Substitutions in a minibinder against an Actinotignum helix-turn-helix transcriptional regulator

Target sequence, possibly one domain of the regulator: MDLLPEVTQRSYEQARRNRLFLEALGTMRESKGISQDLVAQRLGVTPEWVSELESGVINPTLQRLHSYAVDIGVAIEYNVRDLDVE

Starting binder, 94 residues: SEEAMARRLDNDSLSAGLSPAERRRRRRRNRAARILNEKSQAFLFTLNYFIGMVRDHGGEMSEADIRRGLRILAGMLAIVLAALVALIRELRRD

Here is the predicted structure of the unmutated complex.
Amino acid sequence: MDLLPEVTQRSYEQARRNRLFLEALGTMRESKGISQDLVAQRLGVTPEWVSELESGVINPTLQRLHSYAVDIGVAIEYNVRDLDVE
Amino acid sequence: SEEAMARRLDNDSLSAGLSPAERRRRRRRNRAARILNEKSQAFLFTLNYFIGMVRDHGGEMSEADIRRGLRILAGMLAIVLAALVALIRELRRD
């Protein structure tokens, strides 16, 4: 059975969800009044890295993503949905 | 959204001291890079899936199935290359 067209659509949707999620993290950091420079200093990364993460220009490792979340005081909750039953 | 990202880029520490024209240029470059990254992710997710199909089920796939999959991947790759061209154009605009 060839599912490639559906996987293609799912791939685009997942990439879009990733971008929107990273942007939401940046919005949350900003709403909490935490500067990108402070986050960068605390995480040992460049301010460029923080800016690119929050704008969806780069993809972080899971470890870096969780470190970022802990630093700005947000919890990331993961929900997993079975796309084959939809 | 584009408006949320534009606002964030205007407020980040890297934008301090930039003229309005420099801020607009930075936003265009960043948007092009974001699009390239997003399209590249989608391509790689689909490519990895297809490689797995071929590895696990290649003996069962018809030639038509293989050709259809390759055609889909080629289309996605063309979109990635178009995004890369757009980024290169923005980087060369200075």

The binder's second helix lies along the target from Leu4 to Arg19 and against its Gly56 to Asn59 loop. The third helix covers the target's N-terminal end, while the first helix and the following loop reach target residues including Glu23, Thr27, Asp37, Glu48 and Ser55. All structures and binding effects here, however plausible, are computed rather than measured. Every substitution is in the binder, and each mutant is built on the working design, the best so far.

1. Q: Should I expect Ala42Glu + Ile72Val to boost binding? A: No, expect a decline. In the working design, binder Ala42 sits against target Ser11 and Tyr12, and binder Ile72 against target Leu4 and Pro5. The mutant cannot be placed reliably on the target. Glutamate may crowd a snug spot with a charge, and valine may leave a gap.

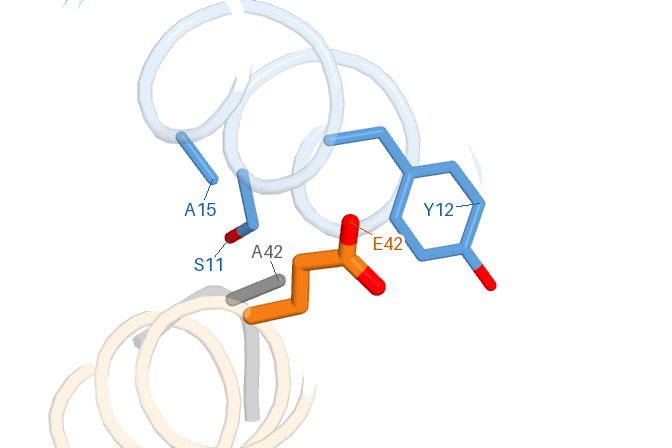
Ala42Glu near target Ser11, Tyr12 and Ala15, with the old side chain gray, the new one orange and target residues blue. In every panel, a dashed line is a polar contact in that particular model; the text follows the consensus of the predictions, so the two can differ.

2. Q: Rank Arg8Lys + Ile79Trp against the working design: which binds more strongly? A: The working design is predicted to. In helix 1, binder Arg8 lies on target Gly26 and hydrogen-bonds to Thr27 and the Glu23 backbone. Lysine keeps the Thr27 bond but loses the one to Glu23, and binder Met5 and Asp12 lose their contacts. Binder position 79 only grazes target Tyr12 either way, so the lysine seems the likelier cause.

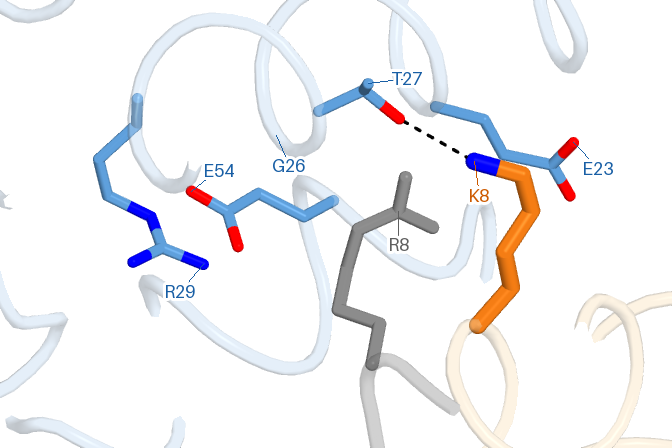
Arg8Lys with target Glu23, Gly26, Thr27 and Arg29.

3. Q: Evaluate Arg34Ile + Ala42Leu: better binder, worse binder, or equivalent? A: A far worse binder, by prediction, with no dependable bound structure. Isoleucine cannot form the salt bridge that binder Arg34 makes with target Glu23. Leucine, like the earlier glutamate, may be too large beside target Ser11 and Tyr12, though neither is tested alone.

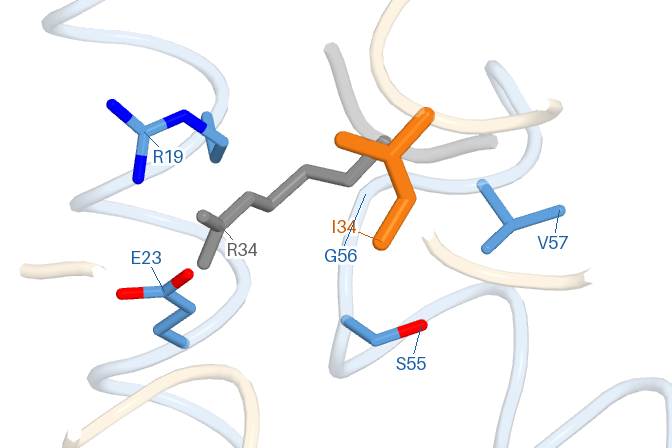
Arg34Ile with target Arg19, Glu23 and Val57.

4. Q: Does Ser1Gly + Arg8Lys leave binding better or worse than in the working design? A: Worse, in the model. Binder Ser1 has only a marginal contact with target Glu23 to lose, but this time Lys8 holds no lasting contact either, and binder Met5 leaves target Ser55. Lysine may be a poor stand-in for arginine's broad, hydrogen-bonding guanidinium group.

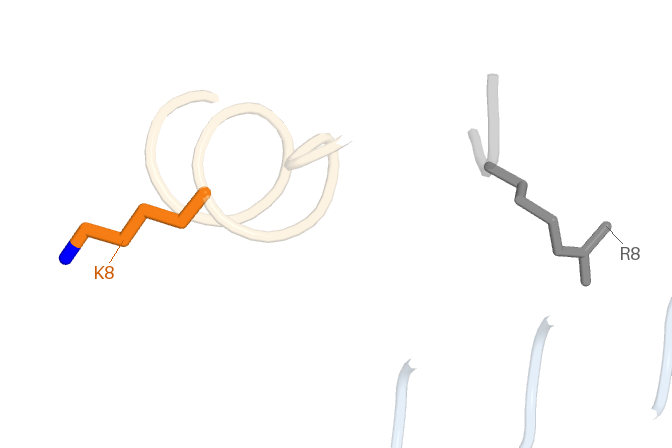
Arg8Lys with the old binder laid onto the new pose, and no target residue close enough to draw.

5. Q: Should I expect Glu38Leu + Asp65Leu to boost binding? A: No, expect a steep decline. Binder Glu38, in helix 2, rests on target Ala15 and forms a salt bridge with Arg19, which leucine cannot do. Removing binder Asp65 from beside the like-charged target Asp2 might seem helpful, yet the mutant's binding mode is unresolved. The missing salt bridge is a plausible culprit.

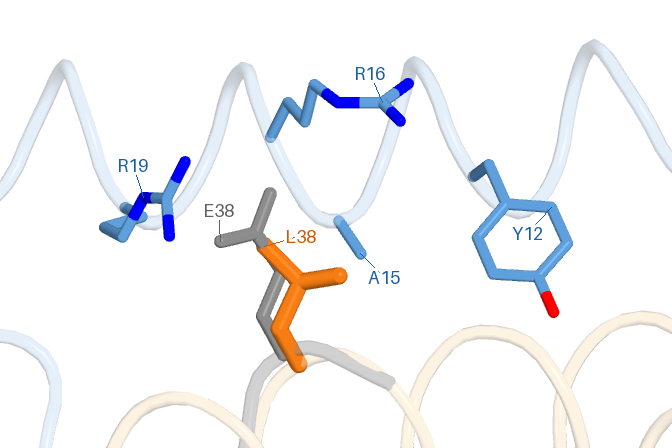
Glu38Leu with target Ala15, Arg16 and Arg19.

6. Q: Which binds the target more strongly, Ser13Asn + Lys39Ile or the working design? A: The model favors the working design. Binder Ser13, in the loop, hydrogen-bonds to target Asp37, while binder Lys39 skims target Tyr12. Neither replacement keeps a contact. Binder Met5, Arg8 and Asp12 also lose interactions, suggesting that this end of the binder loosens despite small gains elsewhere.

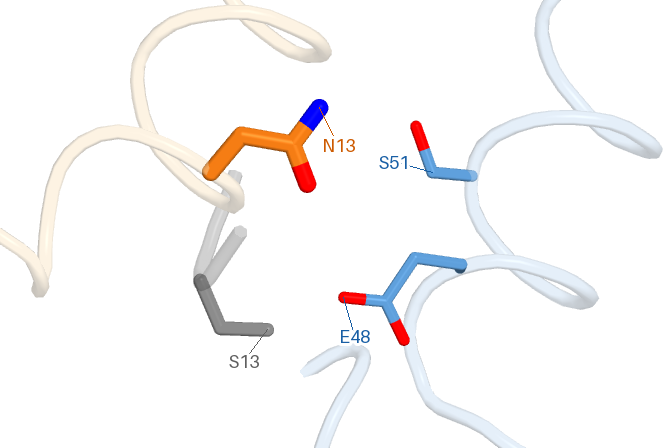
Ser13Asn near target Glu48 and Ser51, with the old binder laid onto the new pose.

7. Q: Is Ser1His + Met76Tyr a better, worse or equivalent binder? A: It is predicted to be much worse, and no trustworthy complex emerges. Binder Ser1 is peripheral, whereas binder Met76, in helix 3, fits against target Thr8 and Tyr12. A rigid aromatic ring may not fit where flexible methionine does.

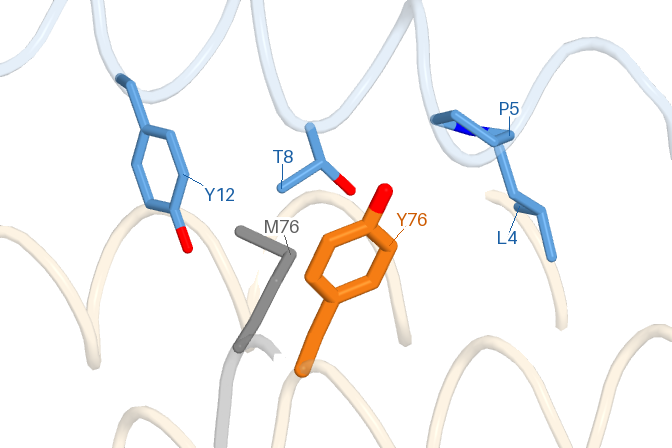
Met76Tyr with target Leu4, Pro5, Thr8 and Tyr12.

8. Q: Does Leu14Ala + Arg68Gln leave binding better or worse? A: Better, by prediction, so this becomes the working design. The substituted positions do not explain it: binder residue 14 loses most of its contact with target Glu48, and residue 68 loses its salt bridge with target Asp2. Elsewhere, binder Arg8 gains contact with target Glu30, and binder Met53 and Asp65 with target Met1, so a shift in fit may be responsible.

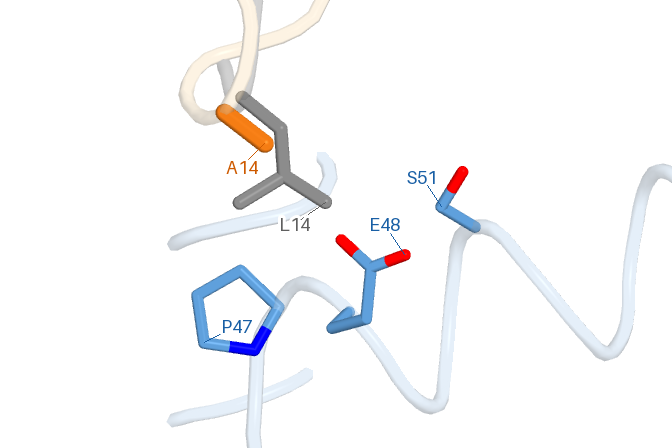
Leu14Ala with target Pro47, Glu48 and Ser51.

9. Q: Should I expect Arg8Lys + Leu9Met to boost binding? A: No, expect a decline. Binder Arg8 now forms a salt bridge with target Glu30. Lysine hydrogen-bonds to target Thr27 and the Glu23 backbone but misses Glu30, perhaps for lack of reach. Binder position 9 stays at the fringe of target Ser51, and binder Asn30 loses its bond to target Ser55.

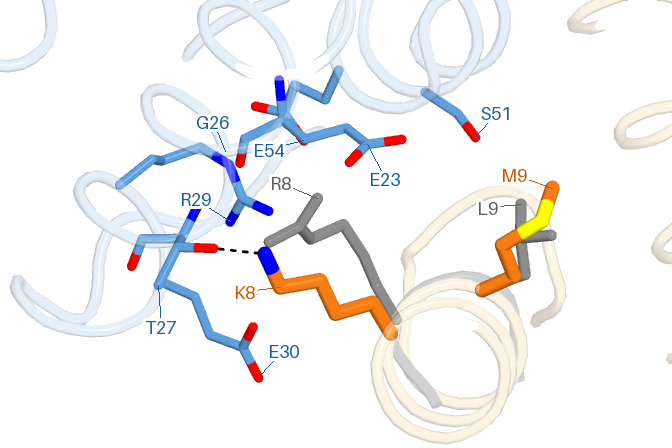
Arg8Lys + Leu9Met with target Glu23, Thr27, Glu30 and Ser51.

10. Q: Rank Gln41His + Phe50Trp against the working design: which binds more strongly? A: The working design, by a wide predicted margin. Binder Gln41 hydrogen-bonds to both target Asn18 and Asn59, and binder Phe50 lies on target Met1 and Leu4. The mutant yields no convincing pose. Histidine may fail to span the two asparagines, tryptophan may be too bulky, or both.

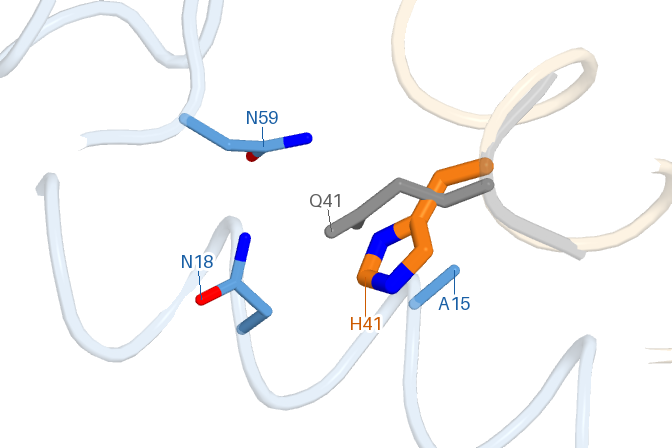
Gln41His with target Ala15, Asn18 and Asn59.

11. Q: Evaluate Arg8Leu + Leu9Met: better, worse, or equivalent? A: Worse, as modelled. Binder Leu8 still touches target Gly26 but can neither bond to Thr27 nor pair with Glu30. Binder Met9 now reaches target Ser55, while binder Asn30 and Gln41 each lose a hydrogen bond. Every replacement of Arg8 has come with a decline, which points to the arginine, although it never changes alone.

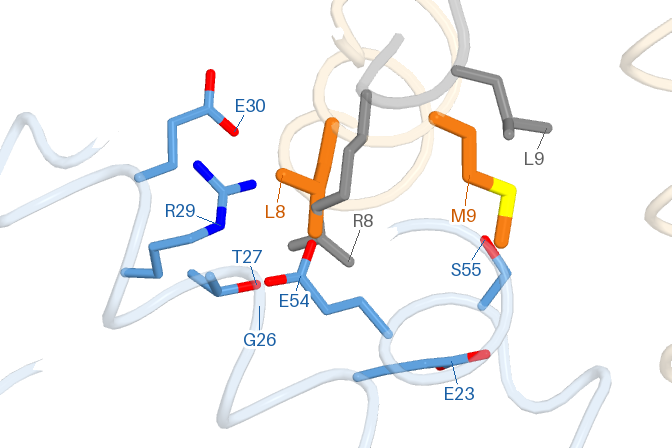
Arg8Leu + Leu9Met with target Gly26, Thr27, Glu30 and Ser55.

12. Q: Does Ala14Leu + Asn30Met leave binding better or worse? A: Predicted binding is better, and both substitutions are carried forward. The restored binder Leu14 covers target Pro47 and Glu48. In helix 2, Met30 trades asparagine's hydrogen bond to target Ser55 for packing against target Glu52 and Val57. Added nonpolar contact is a likely reason, but the credit cannot be divided.

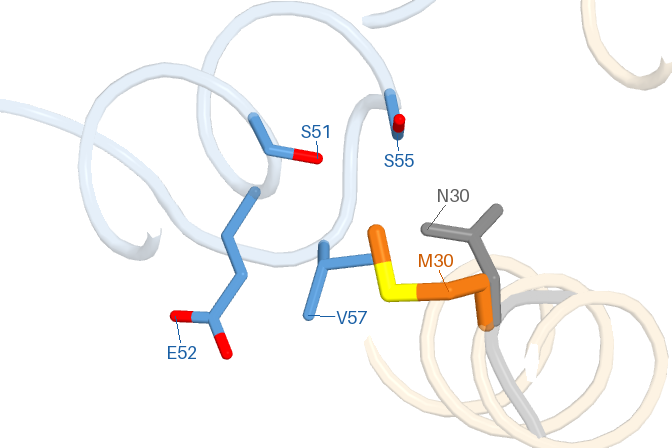
Asn30Met with target Glu52, Ser55 and Val57.

13. Q: Should I expect Met5Leu + Leu9Asp to boost binding? A: No, a decline is likely. Binder Met5 lies on target Glu23 and Ser55, whereas Leu5 only brushes Glu23. Binder Asp9 loses leucine's light contacts, and Arg8 loses its salt bridge with target Glu30. A new negative charge may be unwelcome near this glutamate-rich surface.

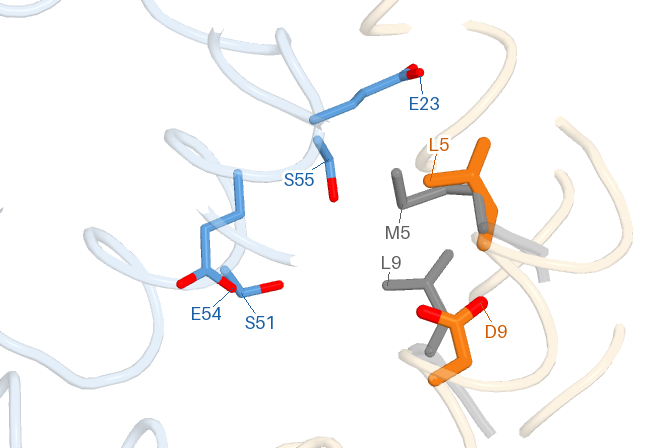
Met5Leu + Leu9Asp with target Glu23, Ser51, Glu54 and Ser55.

14. Q: Which binds more strongly, Met5Lys + Phe45Val or the working design? A: The working design appears far stronger in the model. Binder Lys5 gains a salt bridge with target Glu23, but leaves Ser55 and approaches the positive Arg19. Binder Phe45 spans target Ser11, Gln14 and Ala15, while valine reaches only Ser11. The lost ring and the charge repulsion could both contribute.

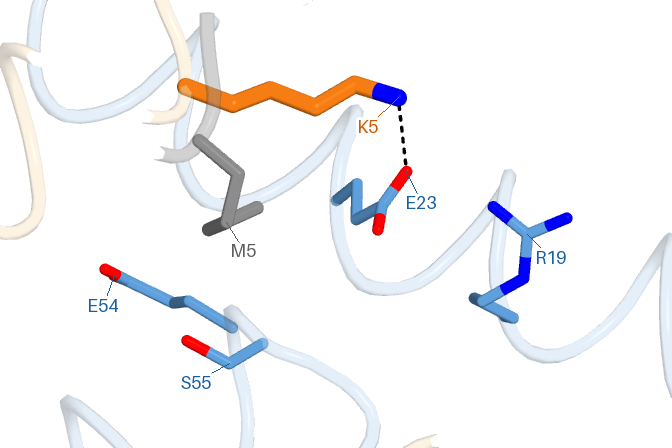
Met5Lys with target Arg19, Glu23 and Ser55.

15. Q: Is Met5Leu + Asp65Gln a better, worse or equivalent binder? A: About equivalent, by prediction, so the working design stays. Binder Leu5 keeps the contact with target Ser55 but not Glu23, and binder Gln65 touches target Met1 as aspartate does. Both seem tolerated, which shifts suspicion for mutant 13 toward Leu9Asp.

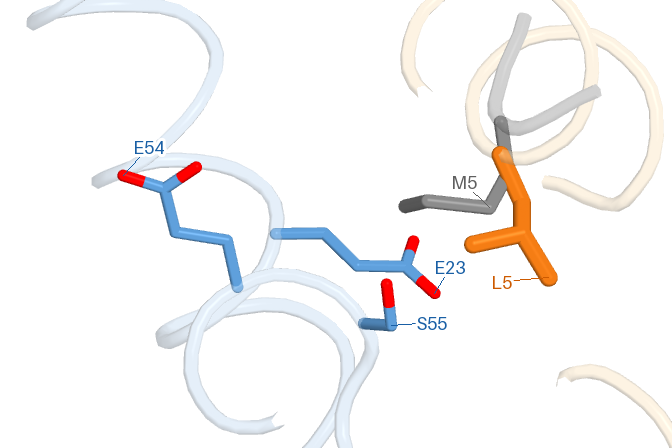
Met5Leu with target Glu23, Glu54 and Ser55.

16. Q: Does Arg26Ser + Met30Arg leave binding better or worse? A: Far worse, in the model. Binder residue 26 loses its hydrogen bond to target Ser51. Binder Arg30 takes over that partner but gives up methionine's packing on target Glu52 and Val57. The binder's Arg8 salt bridge and its Leu14 contact with target Pro47 also disappear. New hydrogen bonds from the binder's loop apparently do not make up the loss.

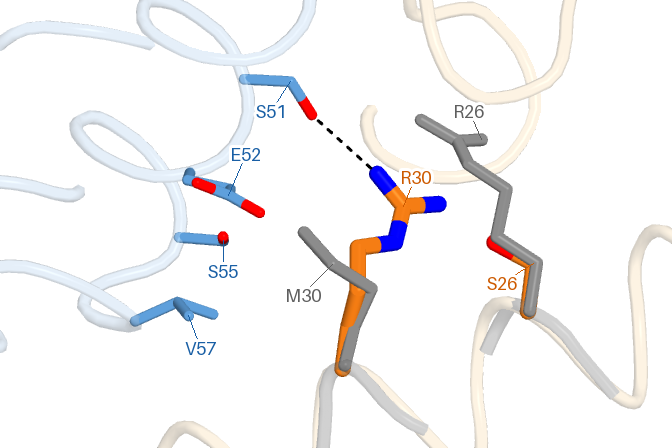
Arg26Ser + Met30Arg with target Ser51, Glu52, Ser55 and Val57.

17. Q: Should I expect Ala4Val + Met5Leu to boost binding? A: Yes, a boost is predicted, and both substitutions are kept. Binder Ala4 has no lasting contact, but the larger valine rests against target Glu23, which Leu5 vacates while staying on Ser55. Binder Arg34 loses its salt bridge with Glu23. Since Met5Leu brings no gain with its other partners, valine probably helps, alone or together with leucine.

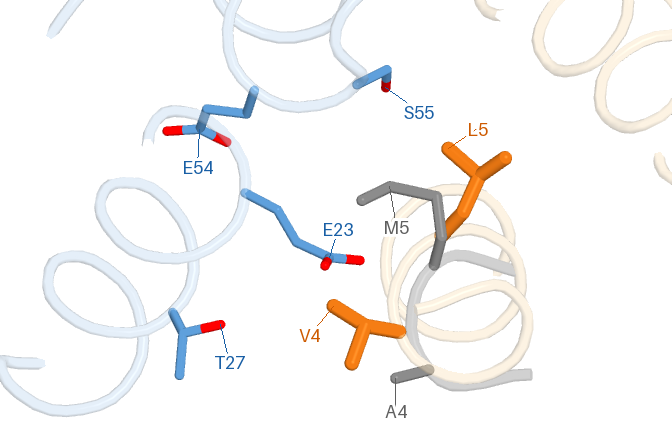
Ala4Val + Met5Leu with target Glu23, Thr27, Glu54 and Ser55.

Mutant 17 is the best design overall. It differs from the start by Ala4Val + Met5Leu + Asn30Met + Arg68Gln, has a confidently modelled interface, and is predicted to bind far better.

Final binder: SEEVLARRLDNDSLSAGLSPAERRRRRRRMRAARILNEKSQAFLFTLNYFIGMVRDHGGEMSEADIRQGLRILAGMLAIVLAALVALIRELRRD

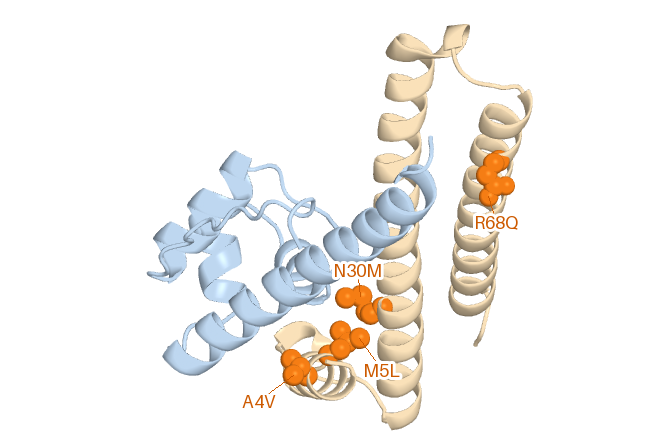
The final complex, target pale blue and binder pale orange, with side chains that differ from the start as orange spheres.

What does this target want from a binder? Because substitutions come in pairs, the preferences at single positions are inferences. Along the binder's second helix, the predictions favor Glu38 opposite target Arg19, Gln41 between target Asn18 and Asn59, a small Ala42 against target Ser11 and Tyr12, and an aromatic Phe45 over target Ser11, Gln14 and Ala15. They also favor keeping binder Arg34 beside target Arg19 and Gly56, although its salt bridge seems dispensable. Binder Phe50, Ile72 and Met76 supply nonpolar cover for target Leu4, Pro5, Thr8 and Tyr12.

Elsewhere, the predictions favor binder Arg8 for target Thr27 and Glu30, Ser13 for target Asp37, and nonpolar side chains at the edges: Val4 on target Glu23, Leu5 on Ser55, Leu14 on Pro47 and Glu48, and Met30 on Glu52 and Val57. The salt bridge from binder position 68 appears unnecessary. The predictions argue against replacing Arg8, enlarging binder positions 42, 50 or 76, shrinking Phe45, removing the charge of Glu38, or introducing Lys5, Asp9 or Arg30.